# Side-chain swaps in a minibinder against a 4'-phosphopantetheinyl transferase

A phenylalanine on a β-strand marks the binding site of the target, a 4'-phosphopantetheinyl transferase family protein from *Pseudidiomarina aestuarii*. In the starting 64-residue minibinder, the second strand pairs with this target strand, and a helix lies across the neighbouring sheet.

Target sequence: MIKRKAEYLAARIVVKQALSALGLEVAQQQVSIAKDRSPVWPKDIIGSISHTQDFAVCCVTRAAEISLIGVDSELILSAPAARSLAAEIHNETELKLMTDAGFSEAVGTSIIFSAKESLYKALYPVVCCYFGFEQARVSQLDLQRSRLTLTLCRSFASQHGLASDYTIQFSIKGTLVHTLLLQS

Starting binder: MNEDGISLVILIYRREDGEGPDFTLVVAAAIRDDDPEEAEEYLEEFRELVLRAAESLPRRREIR

In silico complex, binder last:
Amino acid sequence: MIKRKAEYLAARIVVKQALSALGLEVAQQQVSIAKDRSPVWPKDIIGSISHTQDFAVCCVTRAAEISLIGVDSELILSAPAARSLAAEIHNETELKLMTDAGFSEAVGTSIIFSAKESLYKALYPVVCCYFGFEQARVSQLDLQRSRLTLTLCRSFASQHGLASDYTIQFSIKGTLVHTLLLQS
Amino acid sequence: MNEDGISLVILIYRREDGEGPDFTLVVAAAIRDDDPEEAEEYLEEFRELVLRAAESLPRRREIR
């Protein structure tokens, strides 16, 4: 029932439109929605999907030139929700980076959450298993460029042959935070 | 206006100028637009996010 059905339809529309713009025959191909929560893309394609009640986005590219992609859009958390979830999302040092830059705790937590979601989506095709928020920490914030750096736990990055640092672009508009990771 | 009060935007970022790696990044976004002016501002903000992220990509490395 409800807004979730409309949200799902918008997500399917943006996936179809994005693949079509990349020159794929949308009528004969569908992005599989696997039970493990990761989309399955056509051969040689990578992408990322995010959706909320009022917004859906799909980013796609050919894997030959861009090796990692992750996108996330989140409603900014209420102050009580942010306090309730803070320990699951970040530590106090990470939050202090955000609040020292002038963000409220709720907005700061929302940016960190979304950034770590984008990282998770981008890395999952390589790691192929769940990993939690604690495996990445915000190590730097560049407010002028609206970028932050997530640094992976050293042992986790080494175990999976991953770079230690990832740059996440973020933006805030209205009630939403958006984050995007691209890496070649 | 697109169908059912939903605005759809497709951003195609293409680098083919020979100074960096060639690639095409497609971003399709849909927003429920009870107010078309607000929807347009939102899509422009998202466009800026995509451009900044794409422009931060390093130059194509040389392959031996």

All structures and changes in binding described here are predictions, not measurements. Each mutant is made from, and compared with, the best design so far, called the baseline. Swaps always refer to the binder.

## 1. L8Q, V26E and A28L

Versus the baseline, the L8Q, V26E, A28L mutant is predicted to bind equally well. On the binder's first strand, Gln8 only grazes target Gln17, where leucine rested. On the second, Glu26 gives up valine's contacts with target Ala18, Ala21, Leu22 and Val60, while Leu28 keeps target Ala18 but loses Val14. The backbone hydrogen bonds to target Val60 and Cys58 persist, which may explain the tolerance.

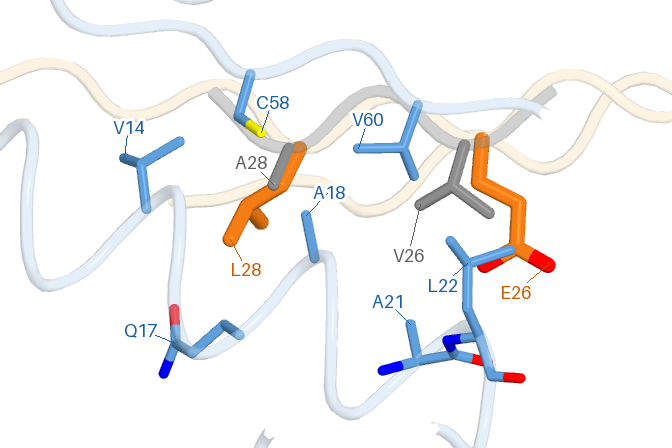
Close-up of A28L and V26E (old side chains gray, new ones orange), with target residues in blue, including Val14, Ala18, Cys58 and Val60. The close-ups each come from a single predicted structure, whose polar contacts are dashed; the text goes by what most predictions agree on, which may be fewer bonds.

## 2. D22E

The model says D22E leaves the interface with the target intact. Aspartate and glutamate alike only brush target Glu65 from this binder loop, so the longer side chain apparently has little to gain or disturb.

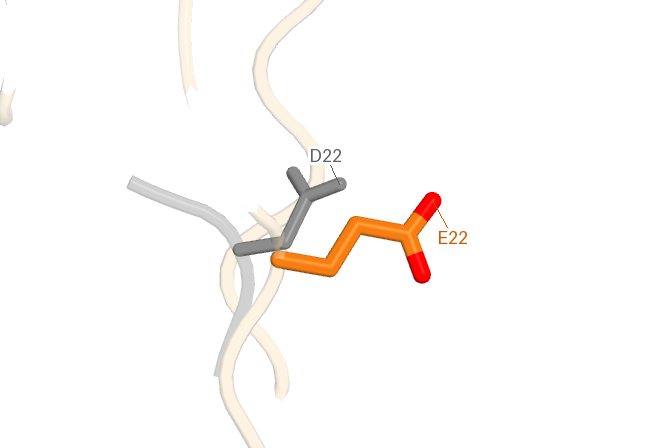
Close-up of D22E, with no target residue near enough to be drawn.

## 3. F23Y, L25V and L49V

When introduced together, F23Y, L25V and L49V have no appreciable effect on predicted binding. Loop residue Tyr23 lies against target Glu65 and Ile66, as phenylalanine did, but Val25 draws back from target Leu182. In the binder's helix, Leu49 spanned target Gln169, Phe170, Ser171, His178 and Leu180, whereas valine retains only Ser171. A new salt bridge from binder Glu45 to target Lys173 may offset these losses.

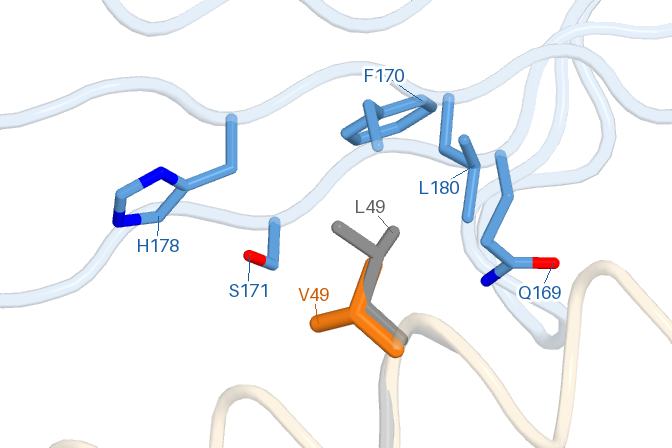
Close-up of L49V with target Gln169, Phe170, Ser171, His178 and Leu180.

## 4. V50I

Computed binding strength for the V50I mutant seems level with the baseline. Both side chains make only glancing contact from the helix to target Leu180, so the extra carbon probably buries little additional surface.

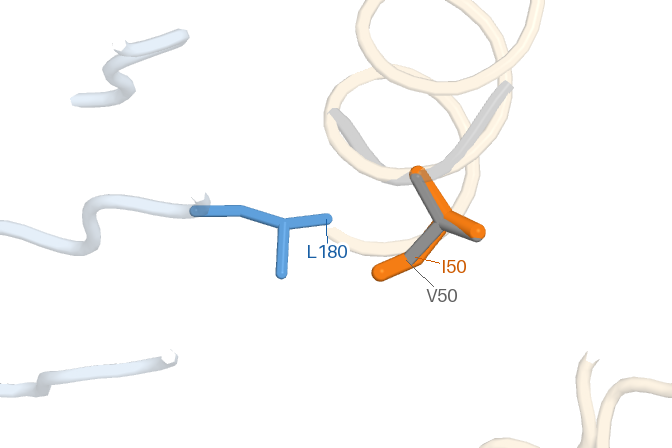
Close-up of V50I with target Leu180.

## 5. L8M, D22E and L25K

Versus the baseline, the L8M, D22E, L25K mutant is predicted to bind far worse. The pose shifts: Met8 leaves target Gln17, meets Phe55 and Val57, and forms backbone hydrogen bonds with Ala56 and Cys58, previously partners of the binder's second strand. Glu22 and Lys25 find no lasting contact.

Since D22E is neutral alone, suspicion falls on the other swaps. A charged lysine plausibly suits target Leu182 poorly, although its effect cannot be separated from that of Met8.

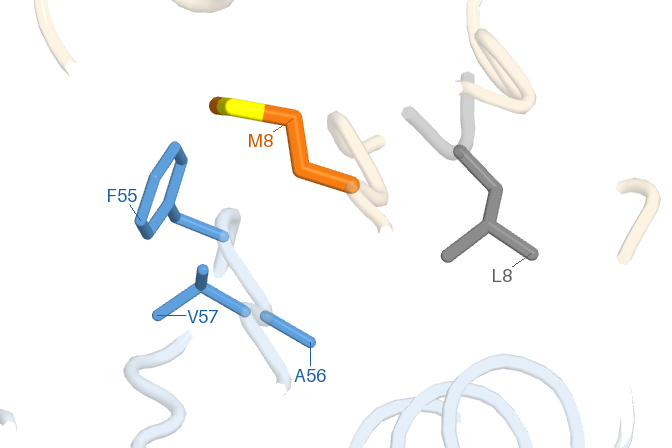
Close-up of L8M with target Phe55, Ala56 and Val57, the old binder laid onto the new pose.

## 6. A28V, A30T and A53F

The model says A28V, A30T and A53F together leave the interface about as strong as before. Val28 adds target Gln17 to its contacts, and Thr30 nestles against target Val14 and Ala56, both preserving the strand pairing. In the helix, Phe53 extends alanine's footprint to target Thr167 and Leu181. Binder Leu49, however, loses target His178 and Leu180, so the added bulk may merely redistribute the packing.

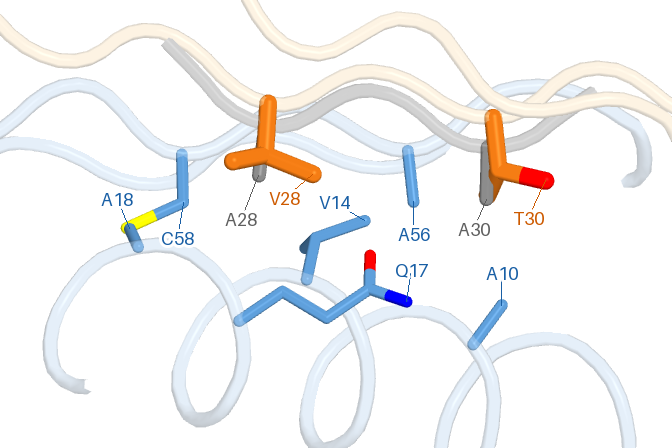
Close-up of A28V and A30T with target residues including Val14, Gln17, Ala56 and Cys58.

## 7. L8K, S56D and L57E

When introduced into this binder, L8K, S56D and L57E leave predicted binding essentially unchanged. Lys8 loosens the contact with target Gln17. Asp56 forms a salt bridge with target Arg147, which serine only skimmed, and a hydrogen bond to Gln169. Just beyond the helix, Glu57 trades leucine's contact with target Ile66 for hydrogen bonds to Gln183 and Ser184. Such polar bonds compete with water and may only repay the hydrophobic contact surrendered.

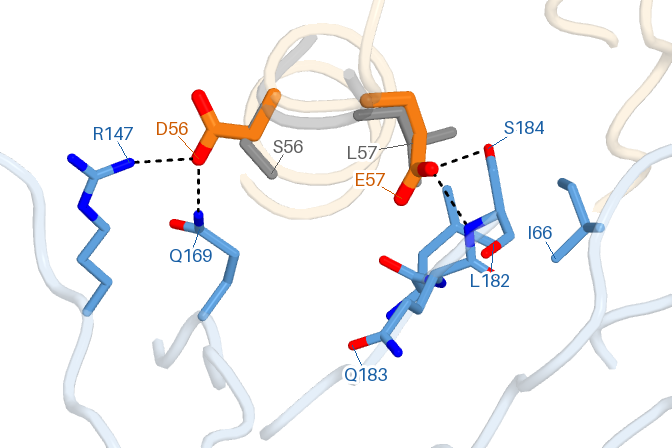
Close-up of L57E and S56D with target residues including Ile66, Arg147, Gln183 and Ser184.

## 8. F23M, A28I and E41Y

Predicted binding strength for the F23M, A28I, E41Y mutant is lower than for the baseline. Met23 keeps target Glu65 and Ile66, and Ile28 adds target Gln17. In the helix, Tyr41 still touches target Lys173 but, being uncharged, cannot keep glutamate's salt bridge. That loss is a likely cause, though this mutant does not isolate it.

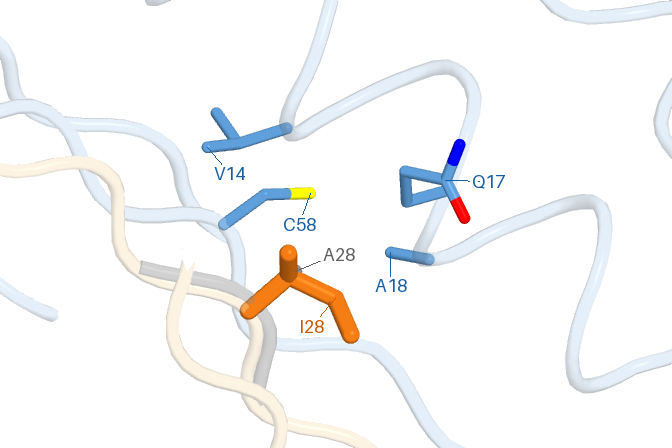
Close-up of A28I with target Val14, Gln17, Ala18 and Cys58.

## 9. E48R

Versus the baseline, E48R is predicted to bind better, and it is carried forward. Neither glutamate nor arginine makes sustained contact with the target from this helix position, although binder Ile12 newly meets target Ala21. The contacts do not readily explain the gain; the charge reversal may act indirectly, through the binder's own fold.

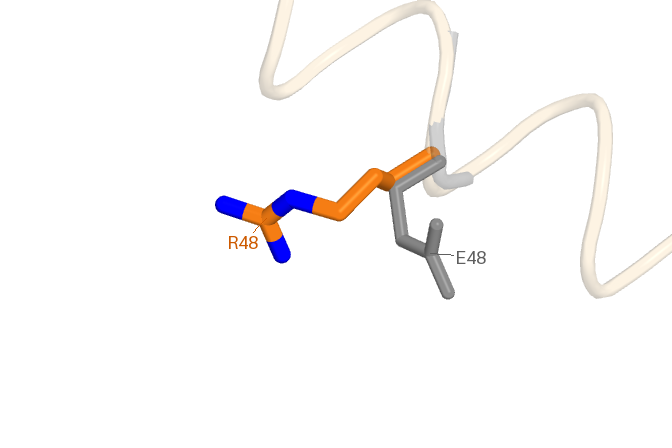
Close-up of E48R, with no target residue near enough to be drawn.

## 10. F23H, E55D and R60Y

The model says F23H, E55D and R60Y greatly strengthen the interface, and all three join the baseline. Asp55 forms a salt bridge from the helix to target Arg147, where glutamate had no stable partner. On the third strand, Arg60 hydrogen-bonded to the backbone of target Ala64; tyrosine instead lies against target Glu65 and Ile66 and hydrogen-bonds to Glu65. His23 largely vacates that surface, so one aromatic ring seems to replace another.

New salt bridges also link binder Arg15 to target Glu65 and binder Asp22 to target Arg62. No single swap can be credited, particularly as a bridge to Arg147 brought no net gain in mutant 7.

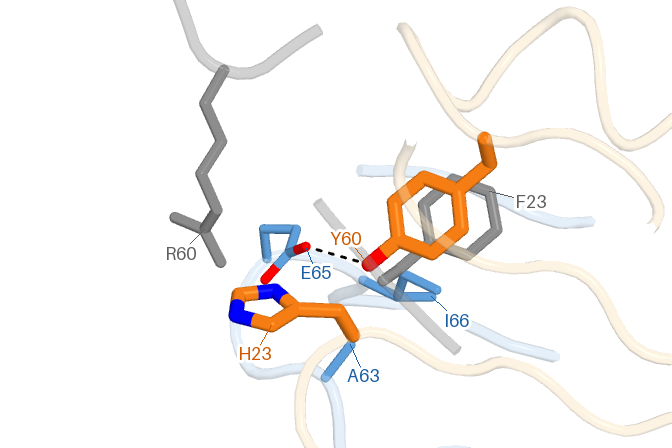
Close-up of R60Y and F23H with target Ala63, Glu65 and Ile66, the old binder laid onto the new pose.

## 11. Y60W

When introduced into this binder, Y60W has little effect on predicted binding, so tyrosine stays. Tryptophan keeps the contacts with target Glu65 and Ile66, including the hydrogen bond, and also reaches Ala63. Either aromatic ring, each with a hydrogen-bond donor, appears to suit this loop.

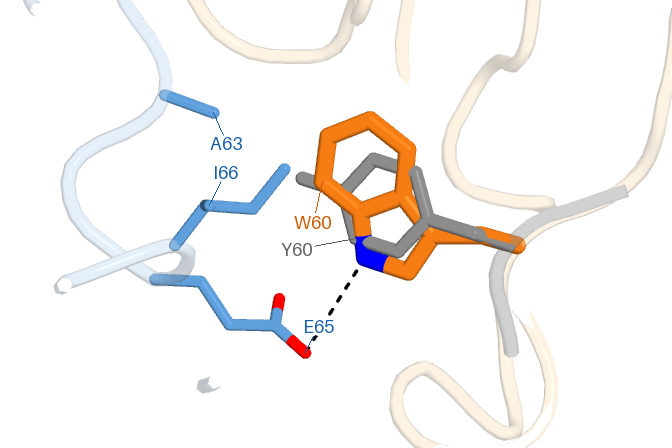
Close-up of Y60W with target Ala63, Glu65 and Ile66.

## 12. L43R

Computed binding strength for the L43R mutant falls below the baseline. Leucine only grazes target Phe55, and arginine has no consistent target contact. Yet neighbouring binder Tyr42 loses its hydrogen bond to target His178, and binder Asp22 its salt bridge to target Arg62. Leu43 may therefore help seat the helix, a hydrophobic role ill suited to arginine.

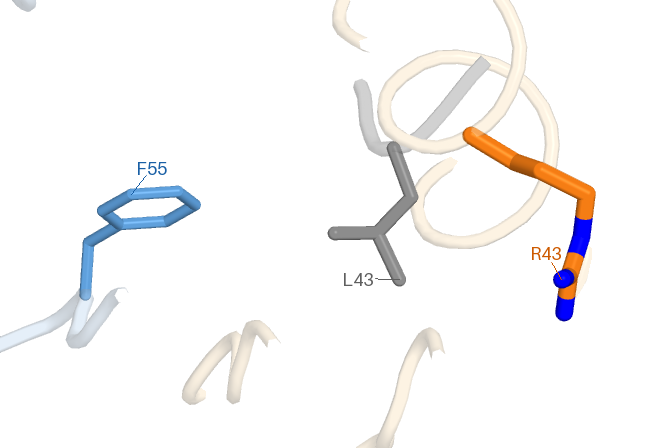
Close-up of L43R with target Phe55.

## 13. A28I

Versus the baseline, A28I is predicted to bind about equally well and is not retained. Isoleucine keeps alanine's contacts with target Val14, Ala18 and Cys58 and reaches Gln17, but binder Leu8 and Ile10 lose Gln17 in apparent exchange. Although the baseline has since changed, this suggests that the decline in mutant 8 owes more to E41Y or F23M.

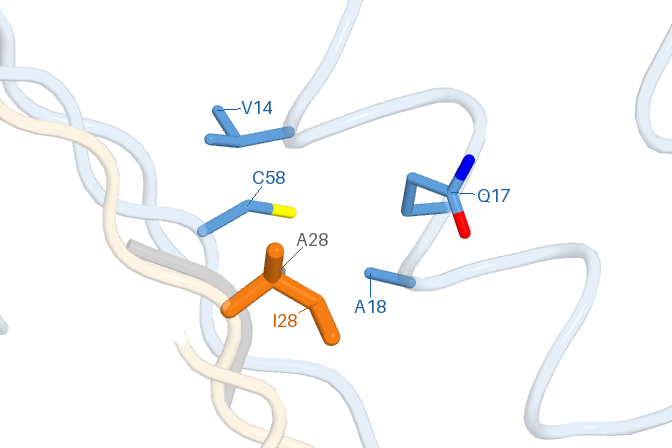
Close-up of A28I with target Val14, Gln17, Ala18 and Cys58.

## 14. Y42D, E45L and F46L

The model says Y42D, E45L and F46L severely weaken the interface. Tyr42 lay against target Phe55, Lys173 and His178, hydrogen-bonding to the histidine; aspartate keeps only Lys173, now through a salt bridge. Leu45 adds target Ser171, but Leu46 loses phenylalanine's hold on target Phe55, Val57 and His178. Removing both rings from this helix face probably uncovers a patch that the new contacts cannot make up for, though the swaps are not tested separately.

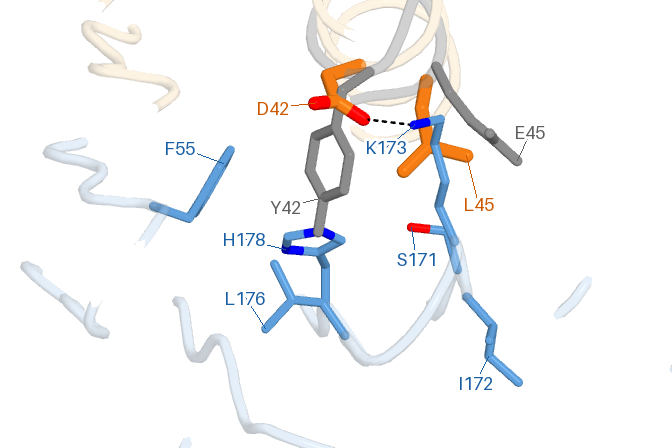
Close-up of Y42D and E45L with target residues including Phe55, Ser171, Lys173 and His178.

## 15. A30F

When introduced into this binder, A30F sharply impairs predicted binding. The backbone hydrogen bond to target Ala56 survives, and the ring newly presses against target Ala10 and Ile13, while binder Pro21 loses target Leu22 and binder Leu49 loses target Ser171. As threonine is tolerated here in mutant 6, phenylalanine is probably too large for the gap beside the target's helix.

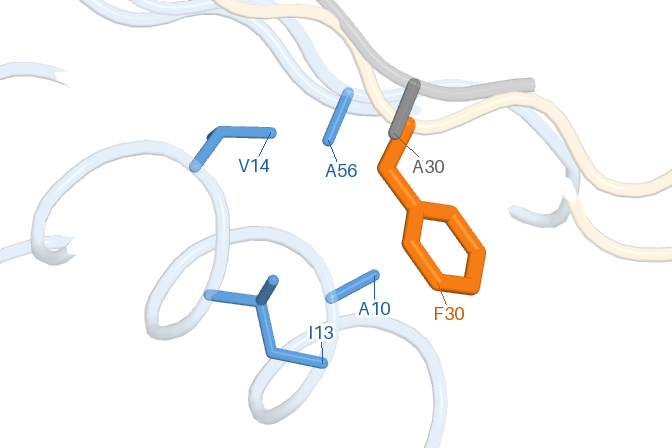
Close-up of A30F with target Ala10, Ile13, Val14 and Ala56.

## The resulting design

The best design is mutant 10, which carries F23H, E48R, E55D and R60Y. Its modelled interface is confident, and it is predicted to bind far better than the starting binder.

Final binder: MNEDGISLVILIYRREDGEGPDHTLVVAAAIRDDDPEEAEEYLEEFRRLVLRAADSLPRYREIR

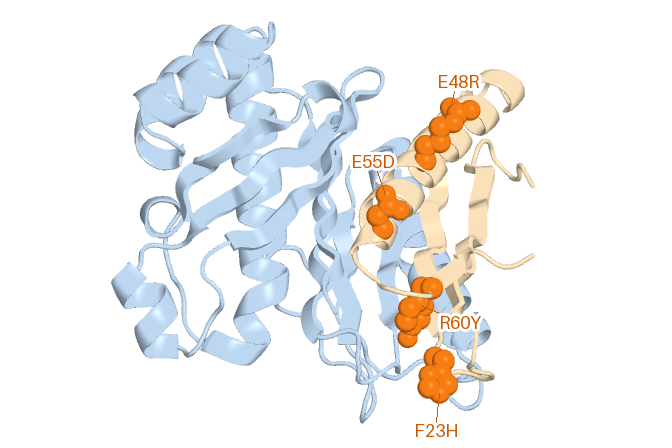
The whole final complex, with the target pale blue, the binder pale orange and side chains that differ from the start shown as orange spheres.

## What the target wants

The predictions favor a binder strand whose positions 26, 28, 30 and 32 pair through the backbone with target Val60, Cys58, Ala56 and Asp54. Position 28 accepts aliphatic side chains from alanine to isoleucine, whereas position 30 needs a small one. Position 25 is best kept hydrophobic.

On the binder's helix, they favor aromatic residues at 42 and 46 over target Phe55 and His178, a supporting leucine at 43, and probably an acid at 41 facing target Lys173. Arginine is preferred to glutamate at 48, for unclear reasons. The largest predicted gain combines His23, Asp55 facing target Arg147, and Tyr60 against target Glu65 and Ile66, where tryptophan serves equally well.

The changes to avoid are a bulky ring at 30, arginine at 43, loss of the helix's aromatic pair, and Lys25 together with Met8. Extra contacts alone are a poor guide, since they often come with losses elsewhere.